# Nanobody variants against the methyltransferase EFM4

The starting design was a nanobody (VHH) modelled against a largely helical surface of protein-lysine N-methyltransferase EFM4 from Microbotryomycetes, with its CDR3 also reaching nearby loops.

Target sequence: MADLAASGDAPELGAPLPPSRLGTQDHWNSVYEREVKMFNEIGDEGEVWFGEDSAQDMVEWAEEHFPHLDGRILDLGTGNGQLLFAFSAAGYTSLTGVDYSPLSIQLAESVLAARLASDEHTVSSPPPSFFTADILDVALGETVPHVTDSEEKWDLVTDKGTYDAVCLSDEVRQGRNLRELYVESVSKLLQPGGLFLITSCNWTQAELEKAFVTPASGLSVHSHVPRASFQFGGSTGSSITTVAFEKQ

Starting nanobody: QVQLQESGGGLVQPGGSLRLSCAASGFTFSYAIMSWVRQAPGEGREWVSDISVDGDYKFYADSVKGRFTIARDNVKNTLYLLMDSLKSDDTAVYYCARDKIYPSRNFDGLYDHWGQGTQVTVSS

Co-folded model of the target and the binder:
């Protein structure tokens, strides 16, 4: 059978994924242990998930659809901070990144400090801020410092790979899976008219729309970033999907 | 060029022990998260264990927890799997693999390089 579309057991659109260790905090702490080591020893700023082009595509989307350079931007699962550094280089000035791994935040802050000390990178003024936080606590009704402690909500919320990791967890909090909590947290973080921009390696546009567009979320589809697929070695390569949603 | 070469497999009786090794070259081993993956006859590949770059984090599949120990020697660029209390359903080809760090849903997207494998056979 040569037809990849011939799987008779394809899951329902947007069905839960089998859990894996990649959905756990301990796993991600071990990943950021590596990146901290590489930065300290050789100055490597860490992996840009899905490559530099994916981060640049998200910035280009924002330049077209979110040209408000002082708009409040929150990056979820910011990792080593590379997406926000790309936004910073493009002139955005209100940039906040959060991750539940303290090691990822330590790395992002170290990279920022190095960039500020060098003239090789454009960094906005003020520069991005980074905080350890678990944004799932927003859905659980918690005040999350630096995230929910302002009267104003966020104008743009970004995700590059974070939902992918959340969906690989089988954890349940207060009887709810983390996928549902993530969608609710995103909805609660956004101002009315605010935008949520997500890049995923695991979910198609239709699957993301099903997950994020619900009566409870108050989100609707705004736009997407078109991408060509590619072939490598006779097989279709991995693709990523970038979709924007608007809070009503 | 990345090379991973497993060794230490063999035939062993139930309850026995083996130590697998994986010699790594062509990359900076001490910067890589490394895994053991196995494939039993007629079955798909199954993740067994992985270890962080300095060995501070070690993870095991439920099927092997308490019986297998992963270790690494960053001076010798070698990954190890110490297998104790072996059972017949541990029979498989064991592969050394270098992890990608992306949160992929697909098994093939979790690793960017593989060894040739070493056969472990647990038979009475």
């Amino acid at each position: 059978m040569a037809d990849l579309a011939a799987s008779g057991d394809a899951p329902e659109l947007g069905a839960p994924l089998p859990p894996s260790r990649l959905g756990t905090q301990d796993h991600w702490n071990s990943v950021y242990e590596r990146e901290v080591k590489m930065f300290n020893e050789i100055g490597d700023e860490g992996e840009v998930w899905f490559g530099e082009d994916s981060a640049q595509d998200m910035v280009e989307w924002a330049e077209e659809h979110f040209p408000h350079l002082d708009g409040r931007i929150l990056d979820l699962g910011t990792g080593n901070g590379q997406l926000l550094f790309a936004f910073s280089a493009a002139g955005y000035t209100s940039l906040t990144g959060v991750d539940y791994s303290p090691l990822s935040i330590q790395l992002a802050e170290s990279v920022l400090a190095a960039r500020l000390a060098s003239d090789e990178h454009t960094v906005s003024s003020p520069p991005p801020s980074f905080f350890t936080a678990d944004i799932l606590d927003v859905a659980l009704g918690e005040t999350v410092p630096h995230v929910t402690d302002s009267e104003e909500k966020w104008d743009l919320v970004t995700d590059k790979g974070t939902y992918d990791a959340v969906c690989l967890s089988d954890e349940v909090r207060q009887g709810r899976n983390l996928r549902e909590l993530y969608v609710e947290s995103v909805s609660k973080l956004l101002q009315p008219g605010g935008l949520f921009l997500i890049t995923s390696c695991n979910w198609t546009q239709a699957e993301l729309e099903k997950a994020f567009v619900t009566p409870a979320s108050g989100l609707s589809v705004h736009s997407h970033v078109p991408r060509a697929s590619f072939q490598f070695g006779g097989s279709t390569g991995s693709s990523i999907t970038t979709v924007a949603f608007e809070k009503q | 060029q990345v090379q991973l070469q497993e060794s230490g497999g063999g035939l062993v009786q139930p309850g026995g022990s083996l130590r697998l090794s994986c010699a790594a070259s062509g990359f900076t081993f001490s910067y890589a998260i490394m895994s053991w993956v196995r494939q039993a006859p007629g079955e798909g590949r199954e993740w067994v264990s992985d270890i962080s770059v300095d060995g501070d984090y070690k993870f095991y599949a439920d099927s092997v927890k308490g019986r297998f120990t992963i270790a690494r020697d960053n001076v010798k660029n070698t990954l190890y799997l110490l297998m104790d209390s072996l059972k017949s359903d541990d029979t498989a080809v064991y592969y050394c693999a270098r992890d990608k760090i992306y949160p992929s849903r697909n098994f093939d997207g979790l690793y960017d390089h593989w060894g040739q494998g070493t056969q472990v056979t647990v038979s009475s």

Numbering is sequential along each chain and follows no antibody scheme. CDR1 and CDR2 lay along the target's helical stretch from D26 to I42, while binder D50 and D99 both formed salt bridges with target R21. In CDR3, P103 sat against target W28, W49, D164 and A165.

All structures, and all verdicts on binding, were computed rather than measured. Each design was made from and compared with the current lead, the best design up to that point. All mutations were in the binder.

## Design 1: R105→A and Y111→F

Predicted affinity was higher with R105→A and Y111→F in CDR3, and this design became the current lead. Alanine gave up arginine's salt bridge to target E207 and one hydrogen bond to target N202, but kept its backbone hydrogen bond and its packing on target L17 and N202. Position 111 lost only a glancing contact with target R21, while binder P103 gained target G161. These contacts did not clearly explain the gain.

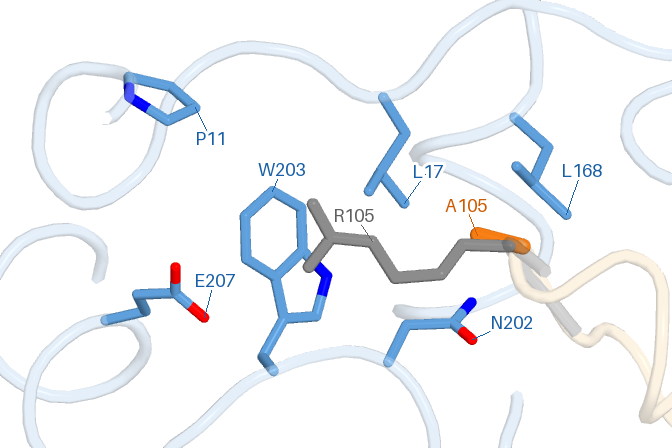
R105→A, with the old side chain in gray, the new one in orange, and target residues including L17, N202 and E207 in blue. Throughout, dashed lines are the polar contacts of just the one model drawn; only those that persist from model to model count as bonds in the text.

## Design 2: S52→D and S104→R

Together, S52→D in CDR2 and S104→R in CDR3 were predicted to destabilize the complex severely. No reliable pose emerged, so any explanation is an inference from the current lead. There, S52 hydrogen-bonded to target E33, which an aspartate might repel. S104 lightly touched target L22, L168, C201 and N202, where arginine may not have fitted.

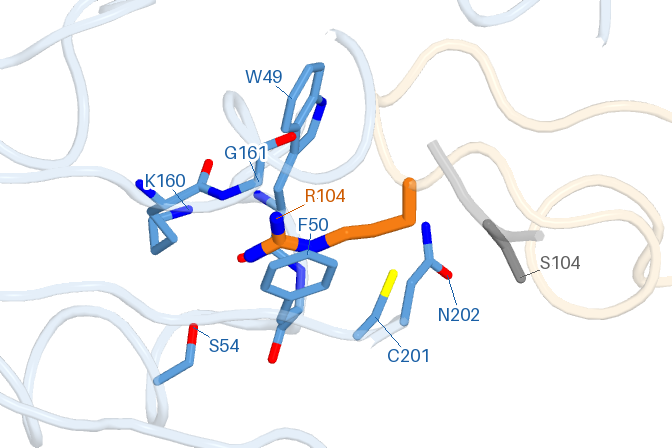
S104→R laid onto the earlier design's pose, with target W49, F50, K160, C201 and N202.

## Design 3: V53→I and P103→G

The design with V53→I in CDR2 and P103→G in CDR3 was far inferior by the score, and could not be placed with confidence. V53 had rested on target E33 and R34, and P103 on target W28, W49, G161, D164 and A165. Glycine would remove the ring's packing surface and loosen the loop, a plausible cause, though the larger isoleucine could also have contributed.

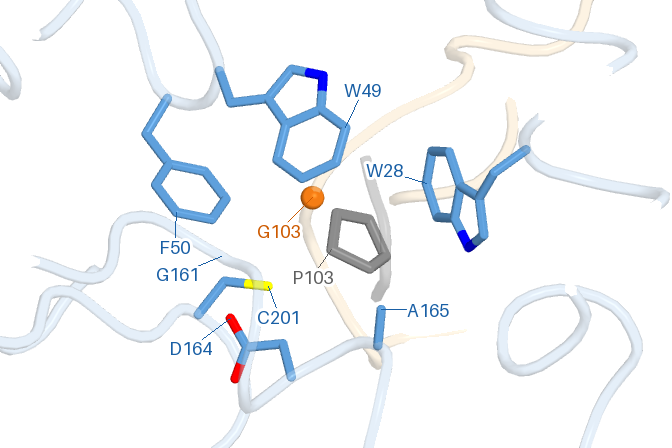
P103→G laid onto the earlier design's pose, among target W28, W49, G161, D164 and A165.

## Design 4: G109→L

G109→L in CDR3 was predicted to stabilize the complex and was carried forward. Glycine had made no lasting target contact, whereas leucine reached target S238, although binder A105 stopped packing on target N202. The benefit may have come from the added surface or from a less flexible loop.

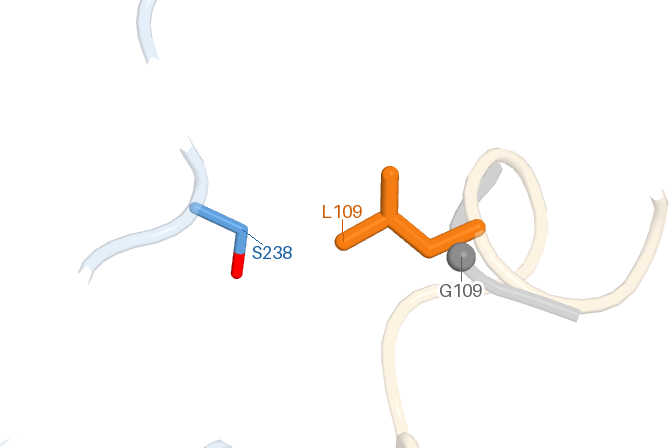
G109→L beside target S238.

## Design 5: D99→G and A105→D

With D99→G and A105→D in CDR3, predicted affinity was much lower. Glycine removed a salt bridge to target R21. Aspartate at 105 only grazed target L17, P18 and N202, losing alanine's packing and backbone hydrogen bond. Either loss could have mattered, and a new hydrogen bond from binder S104 to target N202 evidently did not compensate.

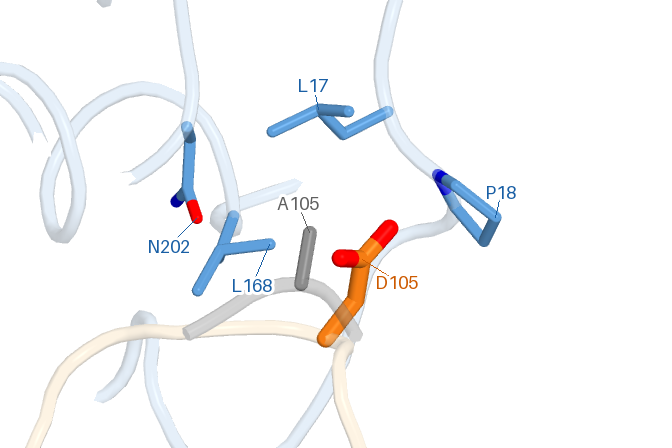
A105→D near target L17, P18, L168 and N202.

## Design 6: D50→Y and D56→A

The CDR2 pair D50→Y and D56→A proved far inferior by the score. Tyrosine lay against target R21 and H27 and hydrogen-bonded to target H27 and S30, but the salt bridge to R21 was gone. Alanine relieved a like-charge approach to target E33 while giving up packing there, and binder S30 lost its hydrogen bond to target K37. As in design 5, the pattern suggested that target R21 needed both acidic partners, though neither was tested alone.

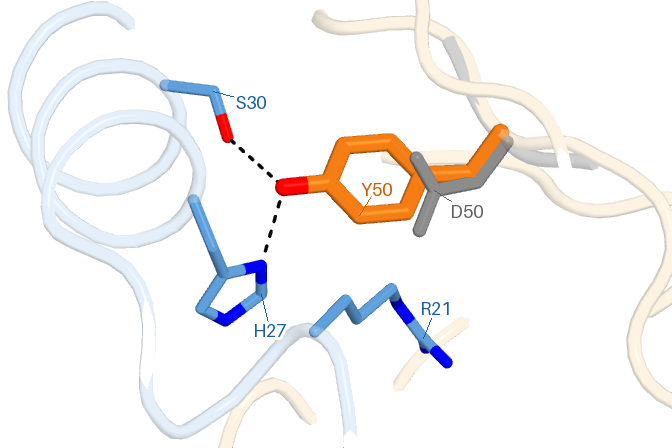
D50→Y with target R21, H27 and S30.

## Design 7: Y102→F and L109→G

Predicted affinity fell sharply with Y102→F and L109→G in CDR3. Phenylalanine kept tyrosine's contacts with target W49 and F50 but not C201. Glycine gave up target S238, and binder L110 came away from target L22. Undoing design 4 probably explained part of the drop, leaving phenylalanine's share uncertain.

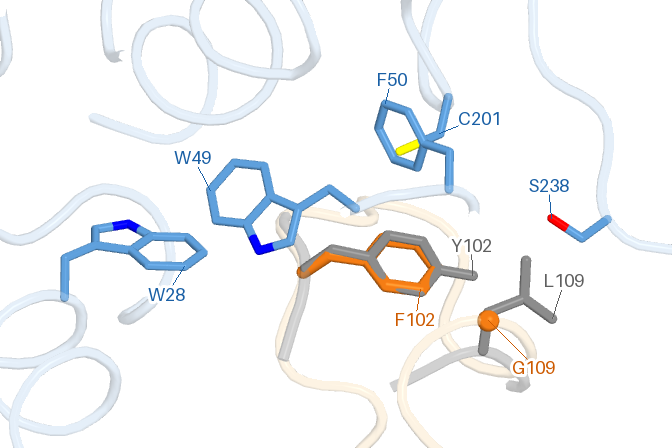
Y102→F and L109→G with target W28, W49, F50, C201 and S238.

## Design 8: Y57→S and P103→L

Combining Y57→S in CDR2 with P103→L in CDR3 lowered predicted affinity. Y57 had covered target N29, S30 and E33, while serine scarcely reached E33. Leucine retained much of proline's site, trading target W49 for F50, but lost the backbone hydrogen bond to target N202. Reduced helix coverage and altered loop geometry were both possible causes.

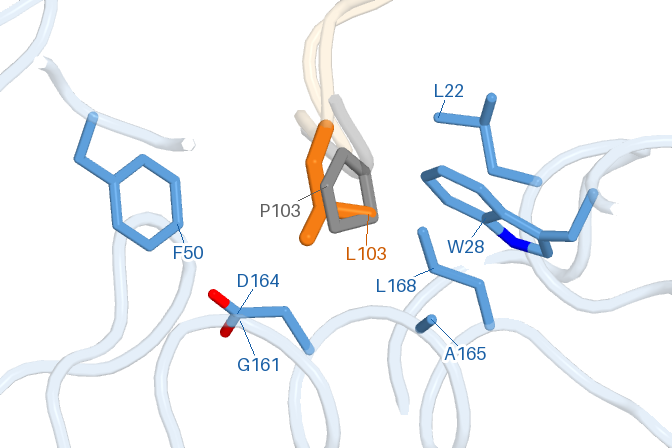
P103→L among target W28, F50, G161, D164 and A165.

## Design 9: S104→N and F111→L

S104→N and F111→L, both in CDR3, were predicted to destabilize the complex greatly. Asparagine packed against target C201, which serine had only brushed, and leucine lost a marginal contact with target R21. Such small contact changes did not account for the result.

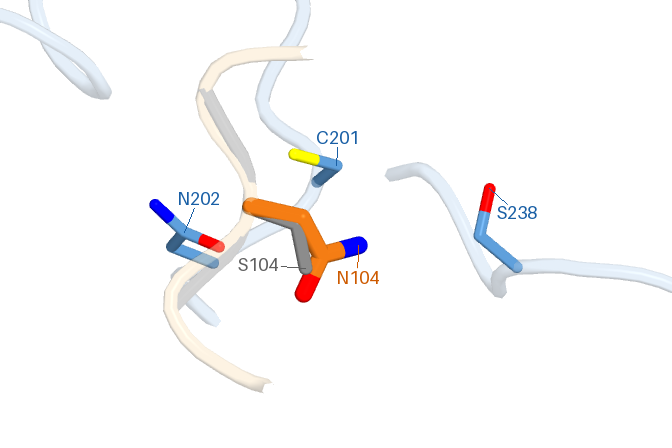
S104→N near target C201, N202 and S238.

## Design 10: Y31→D and S104→T

Y31→D in CDR1 with S104→T in CDR3 gave a much lower predicted affinity. Tyrosine had spread over target K37, M38 and I42 and hydrogen-bonded to target E41. Aspartate kept the M38 contact and formed a salt bridge with K37, but lost I42 and put negative charge beside E41. Threonine made the same faint contacts as serine, so position 31 seemed the likelier cause.

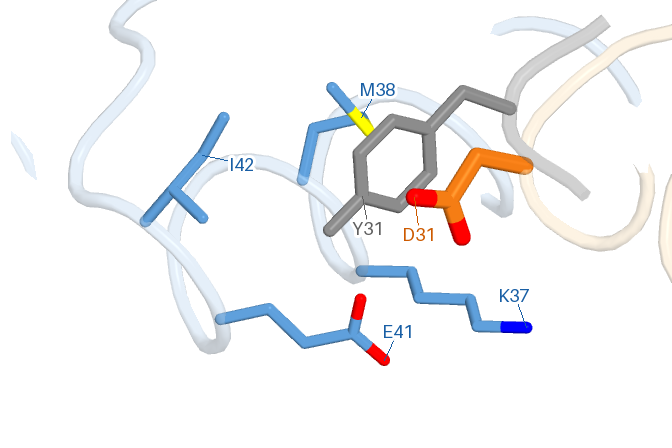
Y31→D with target K37, M38, E41 and I42.

## Design 11: S30→K

S30→K in CDR1 left predicted affinity about the same, and the current lead was retained. Lysine exchanged serine's backbone hydrogen bond to target K37 for packing on that residue and a salt bridge to target E41. The exchange may simply have been even, since ion pairs often gain little once the cost of shedding water is paid.

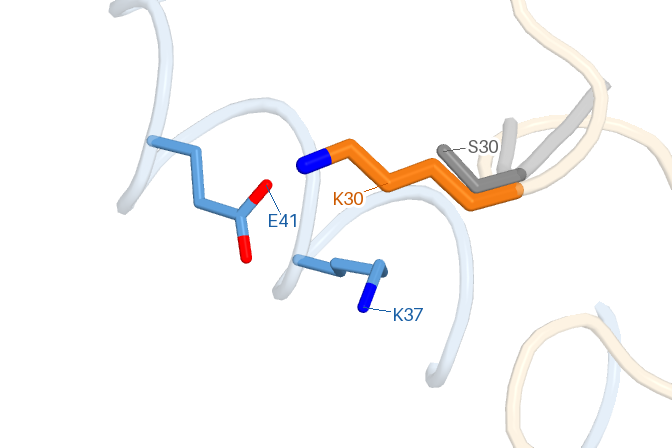
S30→K beside target K37 and E41.

## Design 12: S30→T and Y31→T

By the score, S30→T with Y31→T in CDR1 was far inferior. Both positions kept their backbone hydrogen bonds, to target K37 and R34 respectively. T31, however, packed only on target M38 and made no hydrogen bond to target E41. Binder F59 and L110 also lost contacts. Together with design 10, this suggested that short side chains could not replace tyrosine's reach along the helix.

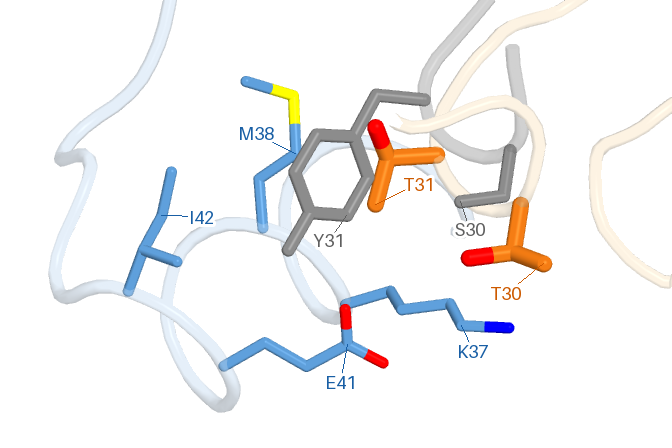
Y31→T and S30→T with target K37, M38, E41 and I42.

## Design 13: S30→K and Y102→I

The design pairing S30→K in CDR1 with Y102→I in CDR3 was superior by the score and became the current lead. Lysine again paired with target E41. Isoleucine lost tyrosine's packing on target W49, F50 and C201 and only skimmed target L22 and W28, while binder P103 gained target F50. Because S30→K alone had been neutral, the gain pointed to Y102→I, by itself or in combination. A smaller neighbor may have let P103 settle more fully.

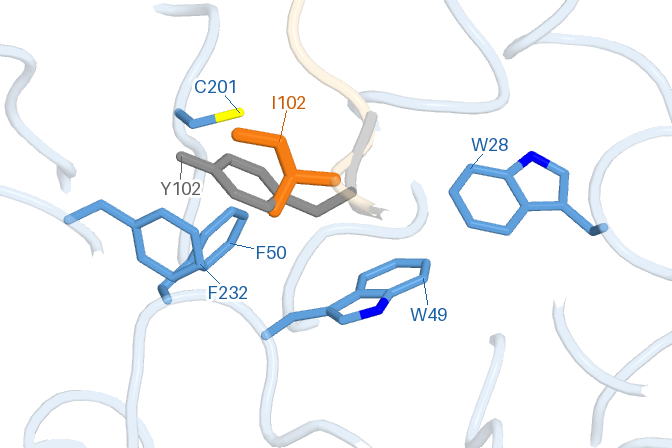
Y102→I near target W28, W49, F50 and C201.

## Design 14: D54→E and I102→P

Predicted affinity rose with D54→E in CDR2 and I102→P in CDR3, and both were carried forward. Glutamate kept the salt bridge to target K37 and added packing there. In place of aspartate's like-charge approach to target E33, it made packing contact and a backbone hydrogen bond. Proline rested on target W49, and binder K30, Y31 and I101 gained contacts. The longer acid may have placed its charge better, and adjacent prolines may have stiffened CDR3, but the effects were not separated.

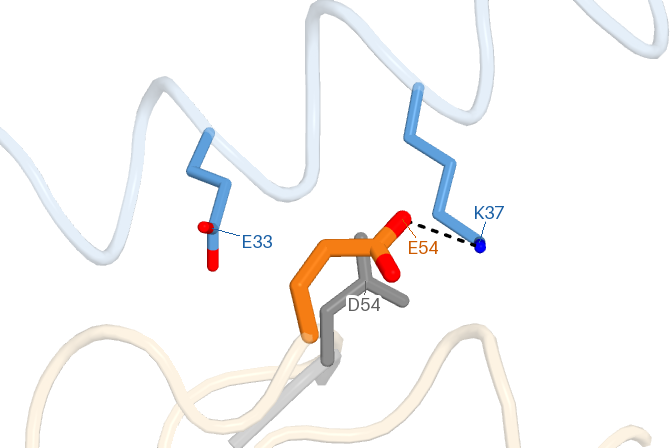
D54→E beside target E33 and K37.

## Design 15: F59→V and P103→M

A large destabilization was predicted for F59→V in CDR2 with P103→M in CDR3. Phenylalanine had spanned target R21, D26, H27 and S30, whereas valine hardly met D26. Methionine kept proline's aromatic neighbors and backbone hydrogen bond and added target C201, but lost target D164 and A165. Lost helix coverage, a more flexible loop, or both could have been responsible.

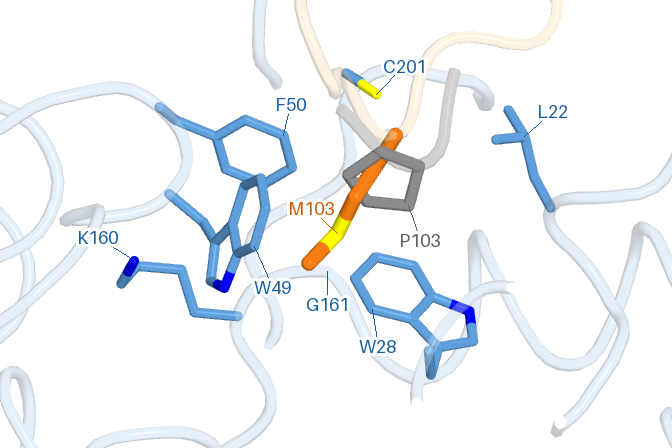
P103→M among target W28, W49, F50, G161 and C201.

## Design 16: S35→R and I101→N

S35→R in CDR1 with I101→N in CDR3 was inferior by the score. Serine had been in slight contact with target R21, and arginine brought a like charge close to it. Asparagine kept isoleucine's contacts with target H27 and V31, though its polar amide would suit valine less well. Binder E54 also lost its backbone hydrogen bond to target E33. Repulsion was a plausible cause but was not isolated.

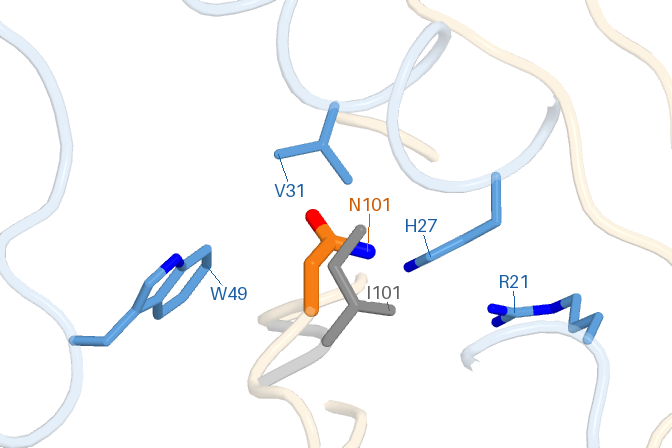
I101→N with target R21, H27, V31 and W49.

## The resulting design

Design 14 was the best overall, with predicted affinity far higher than at the start. Its net mutations were S30→K, D54→E, Y102→P, R105→A, G109→L and Y111→F.

Final nanobody: QVQLQESGGGLVQPGGSLRLSCAASGFTFKYAIMSWVRQAPGEGREWVSDISVEGDYKFYADSVKGRFTIARDNVKNTLYLLMDSLKSDDTAVYYCARDKIPPSANFDLLFDHWGQGTQVTVSS

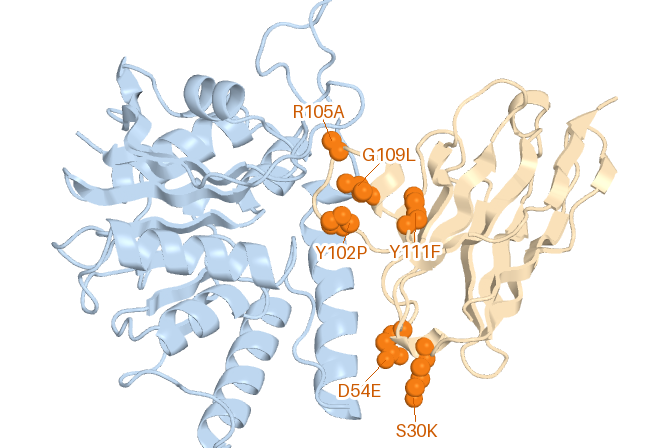
The whole final complex, with the target in pale blue, the binder in pale orange and side chains that differ from the start as orange spheres.

## What the predictions favor against EFM4

Most mutations came in pairs, so these preferences are inferences. Along the target's helical face, the predictions favor broad aromatic side chains at binder positions 31, 57 and 59. They favor acids at binder 50 and 99 to hold target R21, a small hydrogen-bond donor at 52 for target E33, and glutamate at 54 for target K37. Either serine or lysine serves at binder 30.

In CDR3, they favor proline at 103 against target W28, W49 and F50, preceded by a nonaromatic residue such as proline or isoleucine. Serine at 104 and alanine at 105 suit the region around target N202, where the binder's backbone supplies the hydrogen bonds. Leucine is preferred to glycine at 109, although its contact with target S238 was not evident in the final model.

The predictions argue against shrinking the helix-facing aromatics, replacing binder P103, enlarging binder S104 or removing either acid from beside target R21. They also disfavor new positive charge near target R21 and new negative charge near target E33 or E41.